Biochemist: The target is the barstar barnase inhibitor from Mucilaginibacter gotjawali, possibly just one domain of it.

Target sequence: MEMNRIRFEETPRLYNPSLAFVAHLSGVTNKETLLSTLCKELKFPNYFGFNWDALYDLLRDFDWIKERRIVLVHDTLPILDYENLYTYVEILYDSVYDWKDDENHYLEVVFPKDCESIVKEILDNKINPAL

Starting minibinder: NEESSEELNEELEKIKEILKAKIQAAKAMLQAVYAAIEELEAKGKGGSKLGQMLKELQDQIQALLAMLRRMIEAVDKLQQQ

Folding the sequences together gives this model.
């Protein structure tokens, strides 16, 4: 599987491609703040339920966004316990991967370069679980 | 054989179309439940037993939506094999 739509940038706050809907996340220190900041920056509909199921659903929807290219940029990696970080990264990976080339949108995710090892470790465990 | 594989793909495409229709129906139900919760909260009754039951229903519909989307992805994986 190609990982072209998961990027690692030295200066994520400056990653603002044209012809895209770009959302920037920073300052996230727990699950509640993560979900509320995502809701704000991705302009989730008001029925968003602030849980992992709701996030999973809406990242495959985007009917409220005009742009085909949607870019979620992490200016800083969310500071979460490992279980929540794993769940978040897994949802993002699946969401990026589940969008097909002939659909109305596609999702790109950007992380800070200095977080590449931890993010890739999580993704490797998801793709090639030891157990 | 190719004929058997093509017939399976056609059935899987039909299943995906059914799942997509169910997603649209569940989304409409979610919007309706949200509207009912908002109306109740506007009357100061969001903490009532009815308000609590509507919020539980909302969570259940959201879980259903996530499951339906996962089922579509499971069908896609079968088609890639």
């Amino acid at each position: 599987m190609e990982m072209n739509r998961i990027r690692f940038e030295e200066t994520p706050r400056l990653y603002n491609p044209s012809l895209a809907f770009v959302a920037h996340l920073s300052g996230v220190t727990n699950k509640e703040t993560l979900l509320s900041t995502l809701c704000k920056e991705l302009k989730f509909p008001n029925y968003f339920g602030f849980n992992w199921d709701a996030l999973y659903d809406l990242l495959r929807d985007f009917d409220w966004i005009k742009e085909r290219r949607i870019v979620l940029v992490h200016d800083t990696l969310p500071i979460l316990d490992y279980e929540n970080l794993y769940t978040y990264v897994e949802i993002l990976y699946d969401s990026v991967y589940d969008w097909k080339d002939d659909e109305n949108h596609y999702l790109e995710v950007v992380f800070p370069k200095d977080c590449e090892s931890i993010v890739k470790e999580i993704l490797d465990n998801k793709i090639n679980p030891a157990l | 054989n190719e004929e058997s594989s093509e017939e399976l793909n056609e059935e899987l495409e039909k299943i995906k179309e059914i799942l997509k229709a169910k997603i649209q129906a569940a989304k409409a139900m979610l919007q309706a439940v949200y509207a009912a919760i908002e109306e109740l909260e506007a009357k100061g009754k969001g903490g009532s037993k009815l308000g609590q039951m509507l919020k539980e229903l909302q969570d259940q519909i959201q879980a259903l939506l996530a499951m339906l989307r996962r089922m579509i992805e499971a069908v896609d994986k079968l088609q890639q094999q």

Structural biologist: All the structures here are computed, and the effect of each change is inferred from a prediction of the interface rather than measured.

Biochemist: The first step is p.Arg69Gln, in the binder's second helix. What does the arginine touch, and what happens?

Structural biologist: It forms salt bridges with target Asp57 and Asp61, and lies against Asp57 and Arg60, hydrogen-bonding to their backbone. With glutamine, predicted binding is sharply reduced, and no reliable complex emerges. A shorter, neutral side chain probably cannot satisfy this acidic patch.

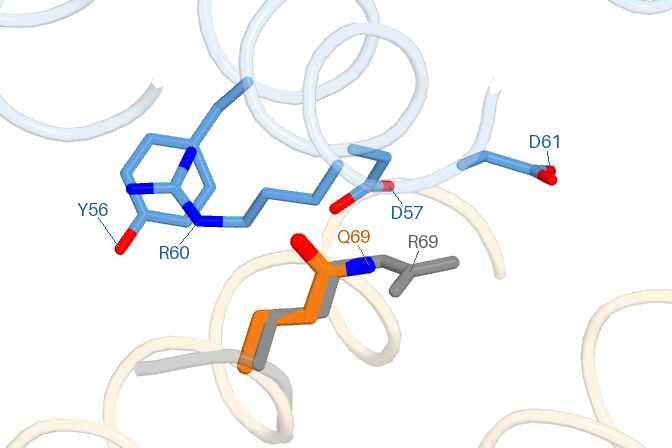
Close-up of p.Arg69Gln by target Asp57, Arg60 and Asp61, with the old side chain gray, the new one orange and target residues blue. Here and below, any dashes link polar atoms that lie close in one sampled model; a bond that most other predictions lack is treated as absent in the text.

Biochemist: What about p.Gln31Glu, p.Leu65Phe, p.Arg70Ala and p.Glu73His together?

Structural biologist: The original residues rest on target Tyr47, Asp57, Tyr56 and Asp98, respectively. This variant ranks far lower. Its placement is uncertain, and with both helices altered, no single change can take the blame.

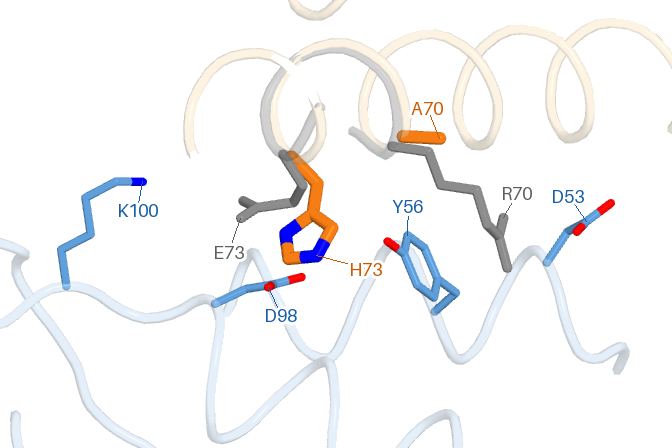
p.Glu73His and p.Arg70Ala, overlaid on the earlier pose, near target Tyr56 and Asp98.

Biochemist: And p.Glu73Asp alone?

Structural biologist: Binder Glu73 sits against target Asp98, despite their like charges. The change is predicted to destabilize the complex greatly. Aspartate keeps the same neighbor and the same repulsion, so the contacts don't explain it, although aspartate generally suits a helix less well.

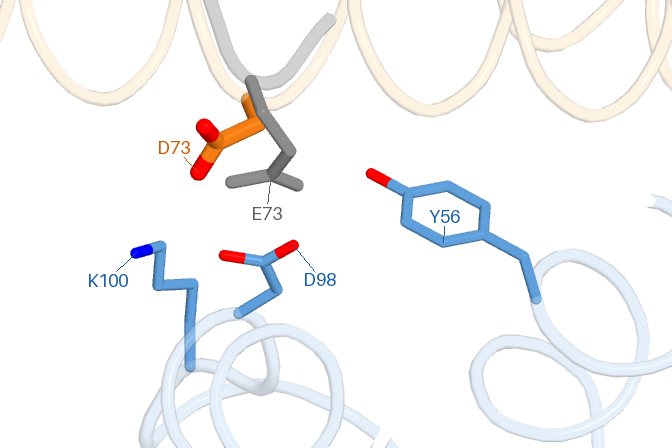
p.Glu73Asp with target Tyr56, Asp98 and Lys100.

Biochemist: How does p.Arg69Asp fare?

Structural biologist: It replaces the arginine that pairs with target Asp57 and Asp61, and the result is expected to be a much weaker binder. There is no dependable pose. An acid here would face other acids, but neutral glutamine also does badly, so losing the arginine may be enough.

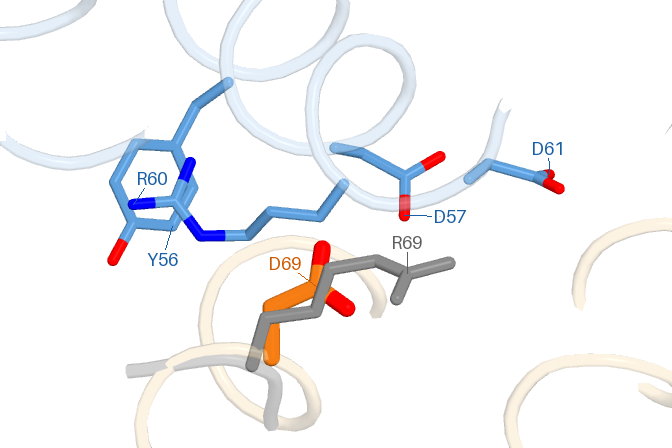
p.Arg69Asp with target Asp57, Arg60 and Asp61.

Biochemist: Next come p.Lys27Asn, p.Ala63Tyr, p.Arg69Leu and p.Glu73Lys.

Structural biologist: Binder Lys27, in the first helix, makes salt bridges to target Asp61 and Asp63. Binder Ala63 grazes target Asp53, while Arg69 and Glu73 meet the target's Asp57 patch and Asp98. The combination badly underperforms in silico, with no settled arrangement. Stripping positive charge from positions 27 and 69 is a plausible cause, though neither is isolated here.

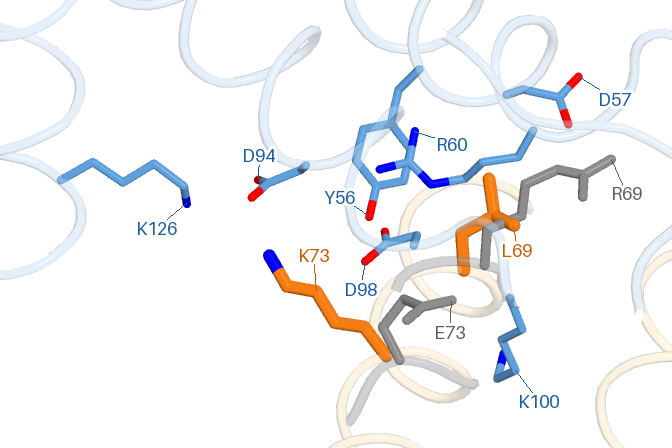
p.Arg69Leu and p.Glu73Lys, overlaid on the earlier pose, near target Asp57, Arg60 and Asp98.

Biochemist: What does p.Tyr34Met do?

Structural biologist: The tyrosine, in the first helix, covers Asn46 and Tyr47 in a target loop. Predicted binding is essentially unchanged. Methionine covers the same residues, suggesting that an aromatic ring is optional. Elsewhere, binder Glu38 gains a hydrogen bond to target Asn46, and binder Gln62 loses its bond to target Asp57.

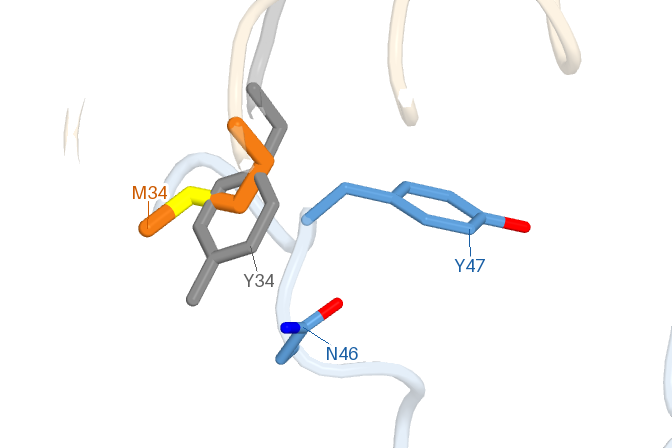
p.Tyr34Met with target Asn46 and Tyr47.

Biochemist: Suppose we combine p.Lys27Arg, p.Leu30Arg, p.Glu73Arg and p.Asp76Glu.

Structural biologist: Beforehand, binder Lys27 pairs with target Asp61 and Asp63, Leu30 leans on target Tyr47, Glu73 adjoins target Asp98, and Asp76 pairs with target Lys100. The variant ranks far below the current lead, which is still the starting design.

Positions 27 and 76 keep their salt bridges, and new ones join Arg30 to target Asp57 and Asp61, and Arg73 to target Asp98. Binder Tyr34 also hydrogen-bonds to target Asn46. However, binder Gln31 leaves target Tyr47, and binder Gln62 and Arg69 lose hydrogen bonds to target Asp57. The added charge pairs may come at the cost of a close fit.

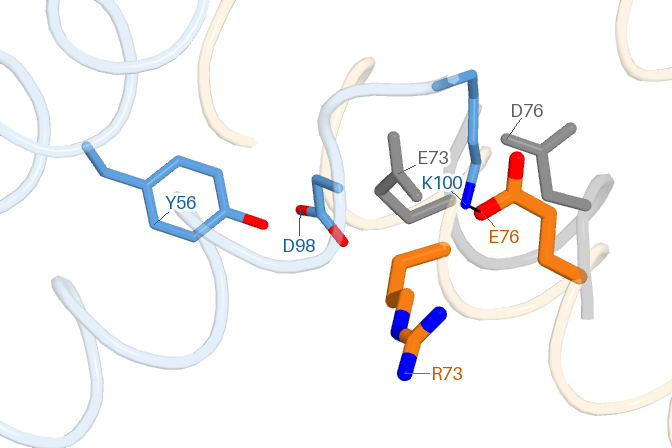
p.Glu73Arg and p.Asp76Glu with target Asp98 and Lys100.

Biochemist: How about p.Asp59Ser, p.Ala66Phe, p.Arg70Tyr and p.Glu73Lys?

Structural biologist: All lie in the second helix. Asp59 brushes target Asn51, and the others contact target Asp53, Tyr56 and Asp98, respectively. Predicted binding is reduced. Binder Phe66 reaches target Tyr56 as well as Asp53, but Tyr70 only skims that ring, Ser59 has no consistent partner, and Gln62 loses its hydrogen bond. Binder Lys73 pairs with target Asp94 and Asp98 while approaching the positive Arg60, so it may trade one repulsion for another.

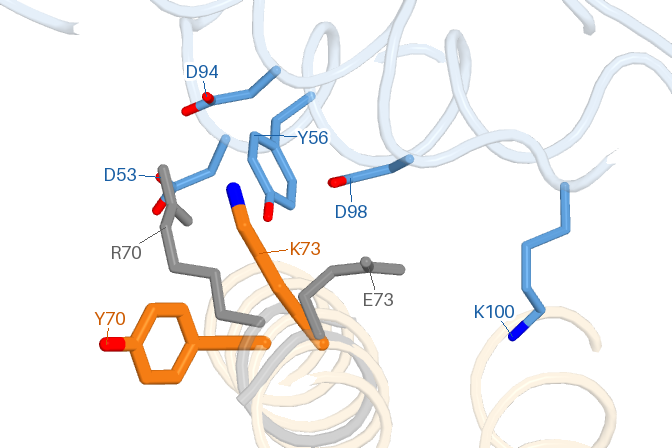
p.Glu73Lys and p.Arg70Tyr with target Tyr56, Asp94 and Asp98.

Biochemist: And p.Arg70Lys by itself?

Structural biologist: The arginine lies along target Tyr56. The variant ranks about level with the current lead, so Arg70 stays. Lysine keeps that contact, probably because it too offers a long aliphatic stem. The hydrogen bond from binder Gln62 to target Asp57 disappears again, apparently at little cost.

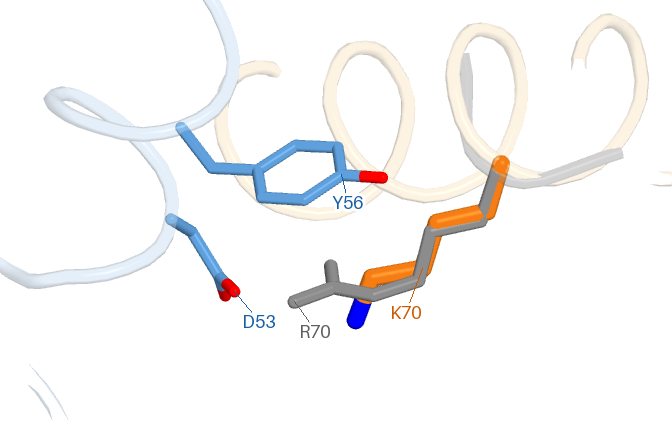
p.Arg70Lys with target Asp53 and Tyr56.

Biochemist: The next step combines p.Tyr34Val, p.Gln58Val, p.Gln62Asp and p.Arg70Trp.

Structural biologist: Binder Tyr34 covers target Asn46 and Tyr47, and Gln58 just reaches the latter. Binder Gln62 touches target Asp53 and Ala54 and hydrogen-bonds to Asp57, while Arg70 meets target Tyr56. A far weaker binder is expected, with no trustworthy docking. Placing Asp62 among the target's aspartates could contribute, as could the altered bulk elsewhere.

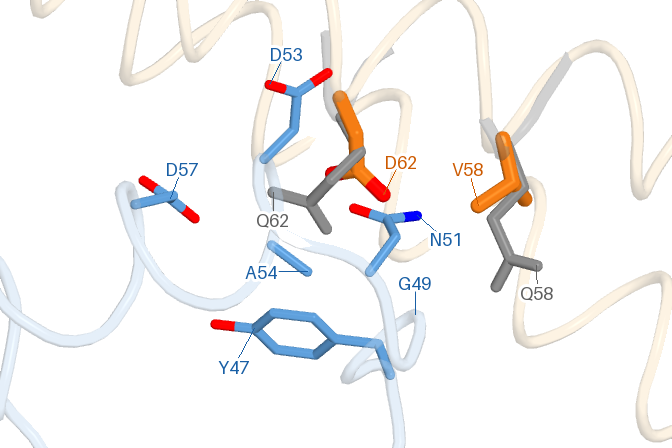
p.Gln62Asp and p.Gln58Val, overlaid on the earlier pose, near target Tyr47, Asp53 and Asp57.

Biochemist: What happens with p.Gln31Tyr, p.Gln58Tyr, p.Asp59His and p.Arg70Phe?

Structural biologist: Both glutamines border target Tyr47, Gln58 only lightly. Binder Asp59 skims target Asn51, and Arg70 rests on target Tyr56. Together the changes are predicted to destabilize the complex severely, leaving its geometry unresolved. So many new rings may crowd the interface.

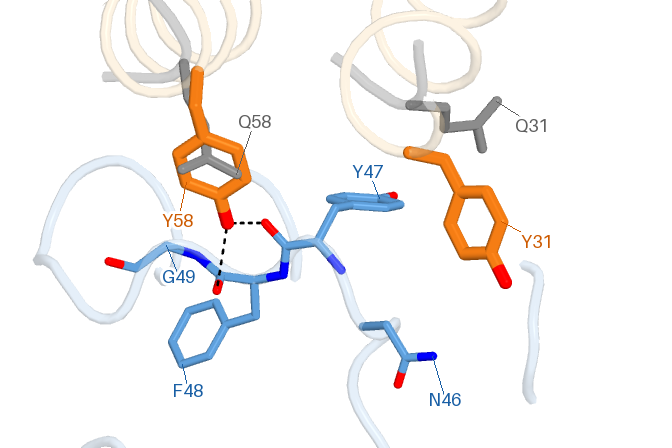
p.Gln58Tyr and p.Gln31Tyr with target Asn46, Tyr47, Phe48 and Gly49.

Biochemist: What about p.Gln62Asn?

Structural biologist: This glutamine contacts Asp53, Ala54 and Asp57 on a target helix. The variant outperforms the starting design in silico and becomes the current lead. Asparagine rests on Ala54 alone. Binder Lys27 swaps target Asp63 for Asp57, and binder Arg69 gives up its salt bridge to target Asp61. The shorter amide may fit more comfortably, but the contacts offer no clear explanation.

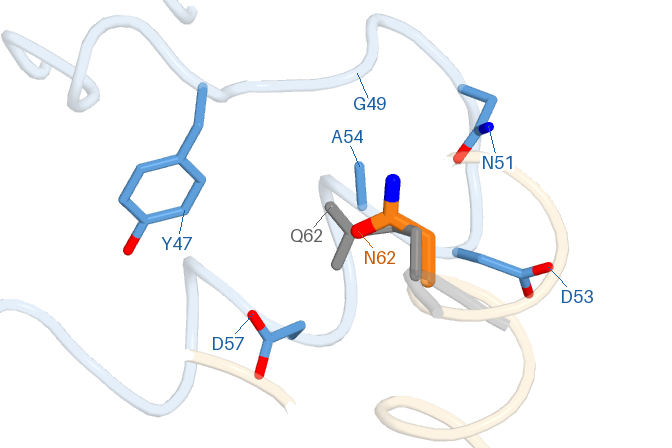
p.Gln62Asn with target Asp53, Ala54 and Asp57.

Biochemist: On that background, what do p.Leu30Thr, p.Tyr34Leu, p.Asp59Gln and p.Ala66Phe do?

Structural biologist: Binder Leu30 and Tyr34 share target Tyr47, with Tyr34 also on target Asn46. Binder Asp59 grazes target Asn51, and Ala66 sits on target Asp53. Predicted binding is greatly reduced, and no convincing pose remains. Poorer coverage of the target's loop or extra bulk at position 66 might be responsible.

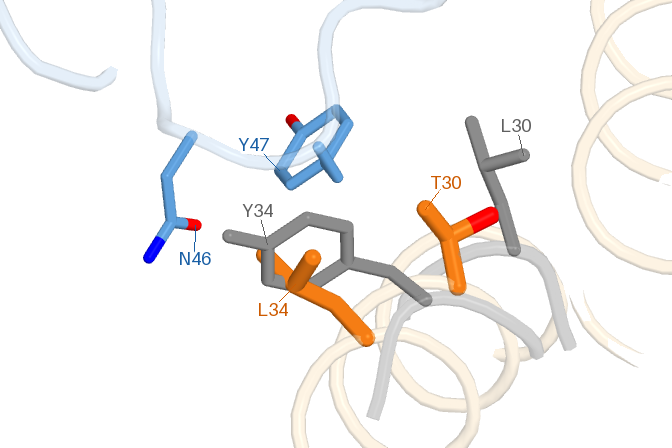
p.Tyr34Leu and p.Leu30Thr with target Asn46 and Tyr47.

Biochemist: And p.Ala66Gly alone?

Structural biologist: The alanine's methyl group nestles against target Asp53. Without it, the design ranks much lower and cannot be placed reliably. Glycine removes that packing and tends to loosen a helix, and either effect could matter.

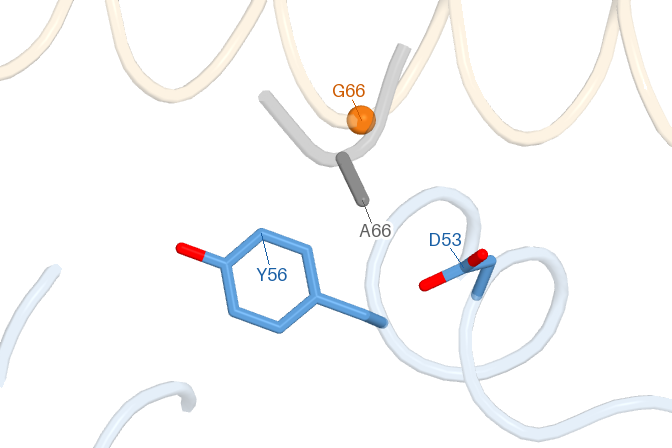
p.Ala66Gly with target Asp53 and Tyr56.

Biochemist: Then there are p.Met29Glu, p.Leu30Val, p.Gln31Ile and p.Asp76Asn.

Structural biologist: Binder Met29 has no regular partner, Leu30 and Gln31 lie on target Tyr47, and Asp76 forms a salt bridge with target Lys100. This variant is expected to be a stronger binder, and it becomes the current lead, with Asn62 retained.

Val30 and Ile31 both stay on the tyrosine, Glu29 still lacks a partner, and Asn76 only brushes the lysine. Binder Ala66 now also meets target Tyr56, and binder Lys27 returns from target Asp57 to Asp63. Branched hydrophobic side chains may suit Tyr47, though the gain belongs to the whole set.

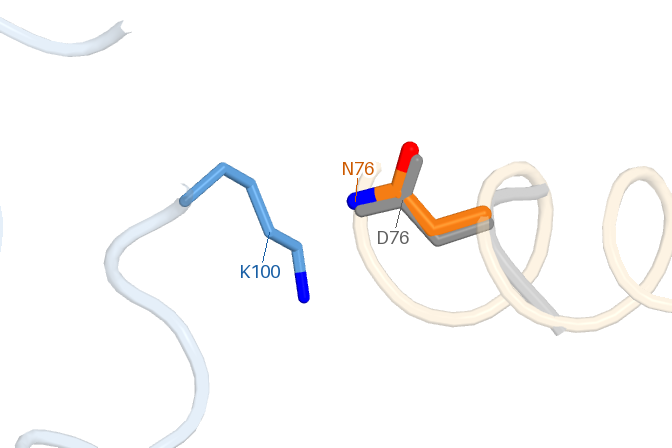
p.Asp76Asn with target Lys100.

Biochemist: How does p.Leu65His compare?

Structural biologist: The leucine, in the second helix, presses on target Asp57. The variant underperforms the current lead in silico by a wide margin. Histidine hydrogen-bonds to Asp57 and also touches target Asp53 and Ala54, but the binder shifts. Among other rearrangements, binder Tyr34 leaves target Tyr47, binder Asp59 loses a hydrogen bond to target Asn51, and binder Lys27 trades target Asp63 for Asp57. Accommodating the polar ring seems to disturb the wider fit.

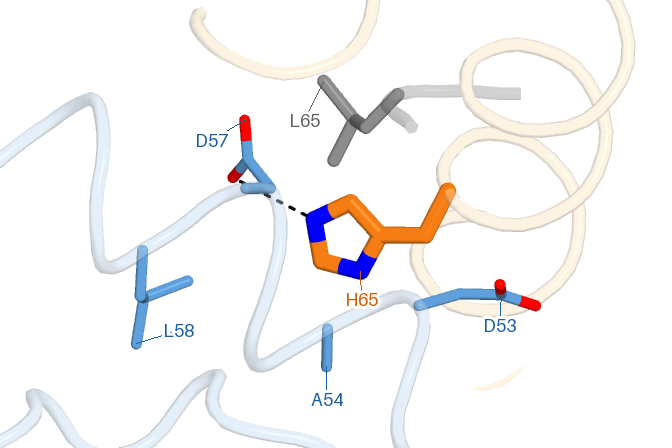
p.Leu65His with target Asp53, Ala54 and Asp57.

Biochemist: What of p.Gln58Thr, p.Asp59Leu, p.Ala66Val and p.Arg69Met?

Structural biologist: Binder Gln58 skims target Tyr47 and Gly49, Asp59 hydrogen-bonds to target Asn51, and Ala66 contacts target Asp53 and Tyr56. Binder Arg69 pairs with target Asp57, lies on Tyr56 and Arg60, and bonds to the Arg60 backbone. Predicted binding is drastically reduced, without a credible complex. Losing the arginine could suffice, given the earlier single changes there.

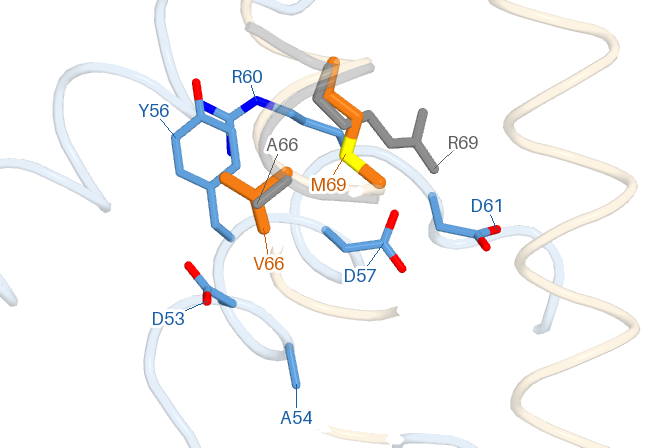
p.Arg69Met and p.Ala66Val, overlaid on the earlier pose, near target Tyr56, Asp57 and Arg60.

Biochemist: Which design comes out best overall?

Structural biologist: The one carrying p.Met29Glu, p.Leu30Val, p.Gln31Ile, p.Gln62Asn and p.Asp76Asn. It ranks far higher than the start, and its interface is predicted with confidence.

Final sequence: NEESSEELNEELEKIKEILKAKIQAAKAEVIAVYAAIEELEAKGKGGSKLGQMLKELQDQINALLAMLRRMIEAVNKLQQQ

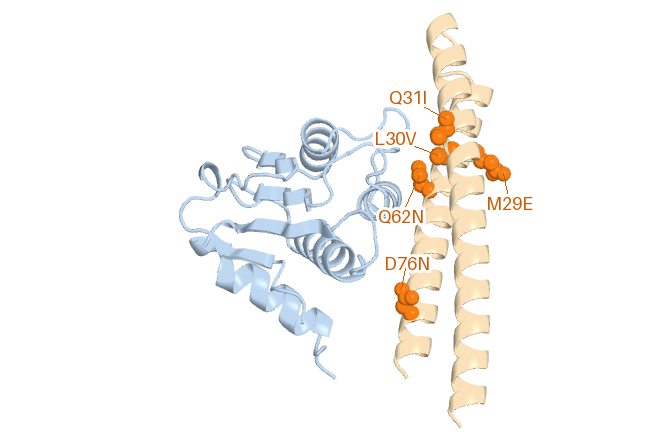
The whole final complex, with the target pale blue, the binder pale orange and side chains that differ from the start as orange spheres.

Biochemist: So what does this target want from a binder?

Structural biologist: The predictions favor positive side chains facing the target's acidic patch: binder Arg69 at Asp57, and binder Lys27 at Asp61 and Asp63. Every replacement of Arg69 fares badly. Nearby, they favor a compact, neutral Asn62 on target Ala54, Leu65 on target Asp57, and Ala66 against target Asp53 and Tyr56. Binder position 70 accepts arginine or lysine along Tyr56.

At the target's Tyr47 loop, the best design uses hydrophobic Val30 and Ile31, with Tyr34 alongside, where methionine is also tolerated. Binder Asp59 hydrogen-bonds to target Asn51. Binder Glu73 remains beside target Asp98 and pairs with target Lys100, whose salt bridge to binder position 76 appears dispensable.

The predictions argue against histidine at binder position 65, glycine at 66 and aspartate at 73. Combinations that add aromatic rings or positive charge at 73 also rank lower, although those changes are never isolated. Extra salt bridges and hydrogen bonds seem to offer little when they disturb the packing already in place.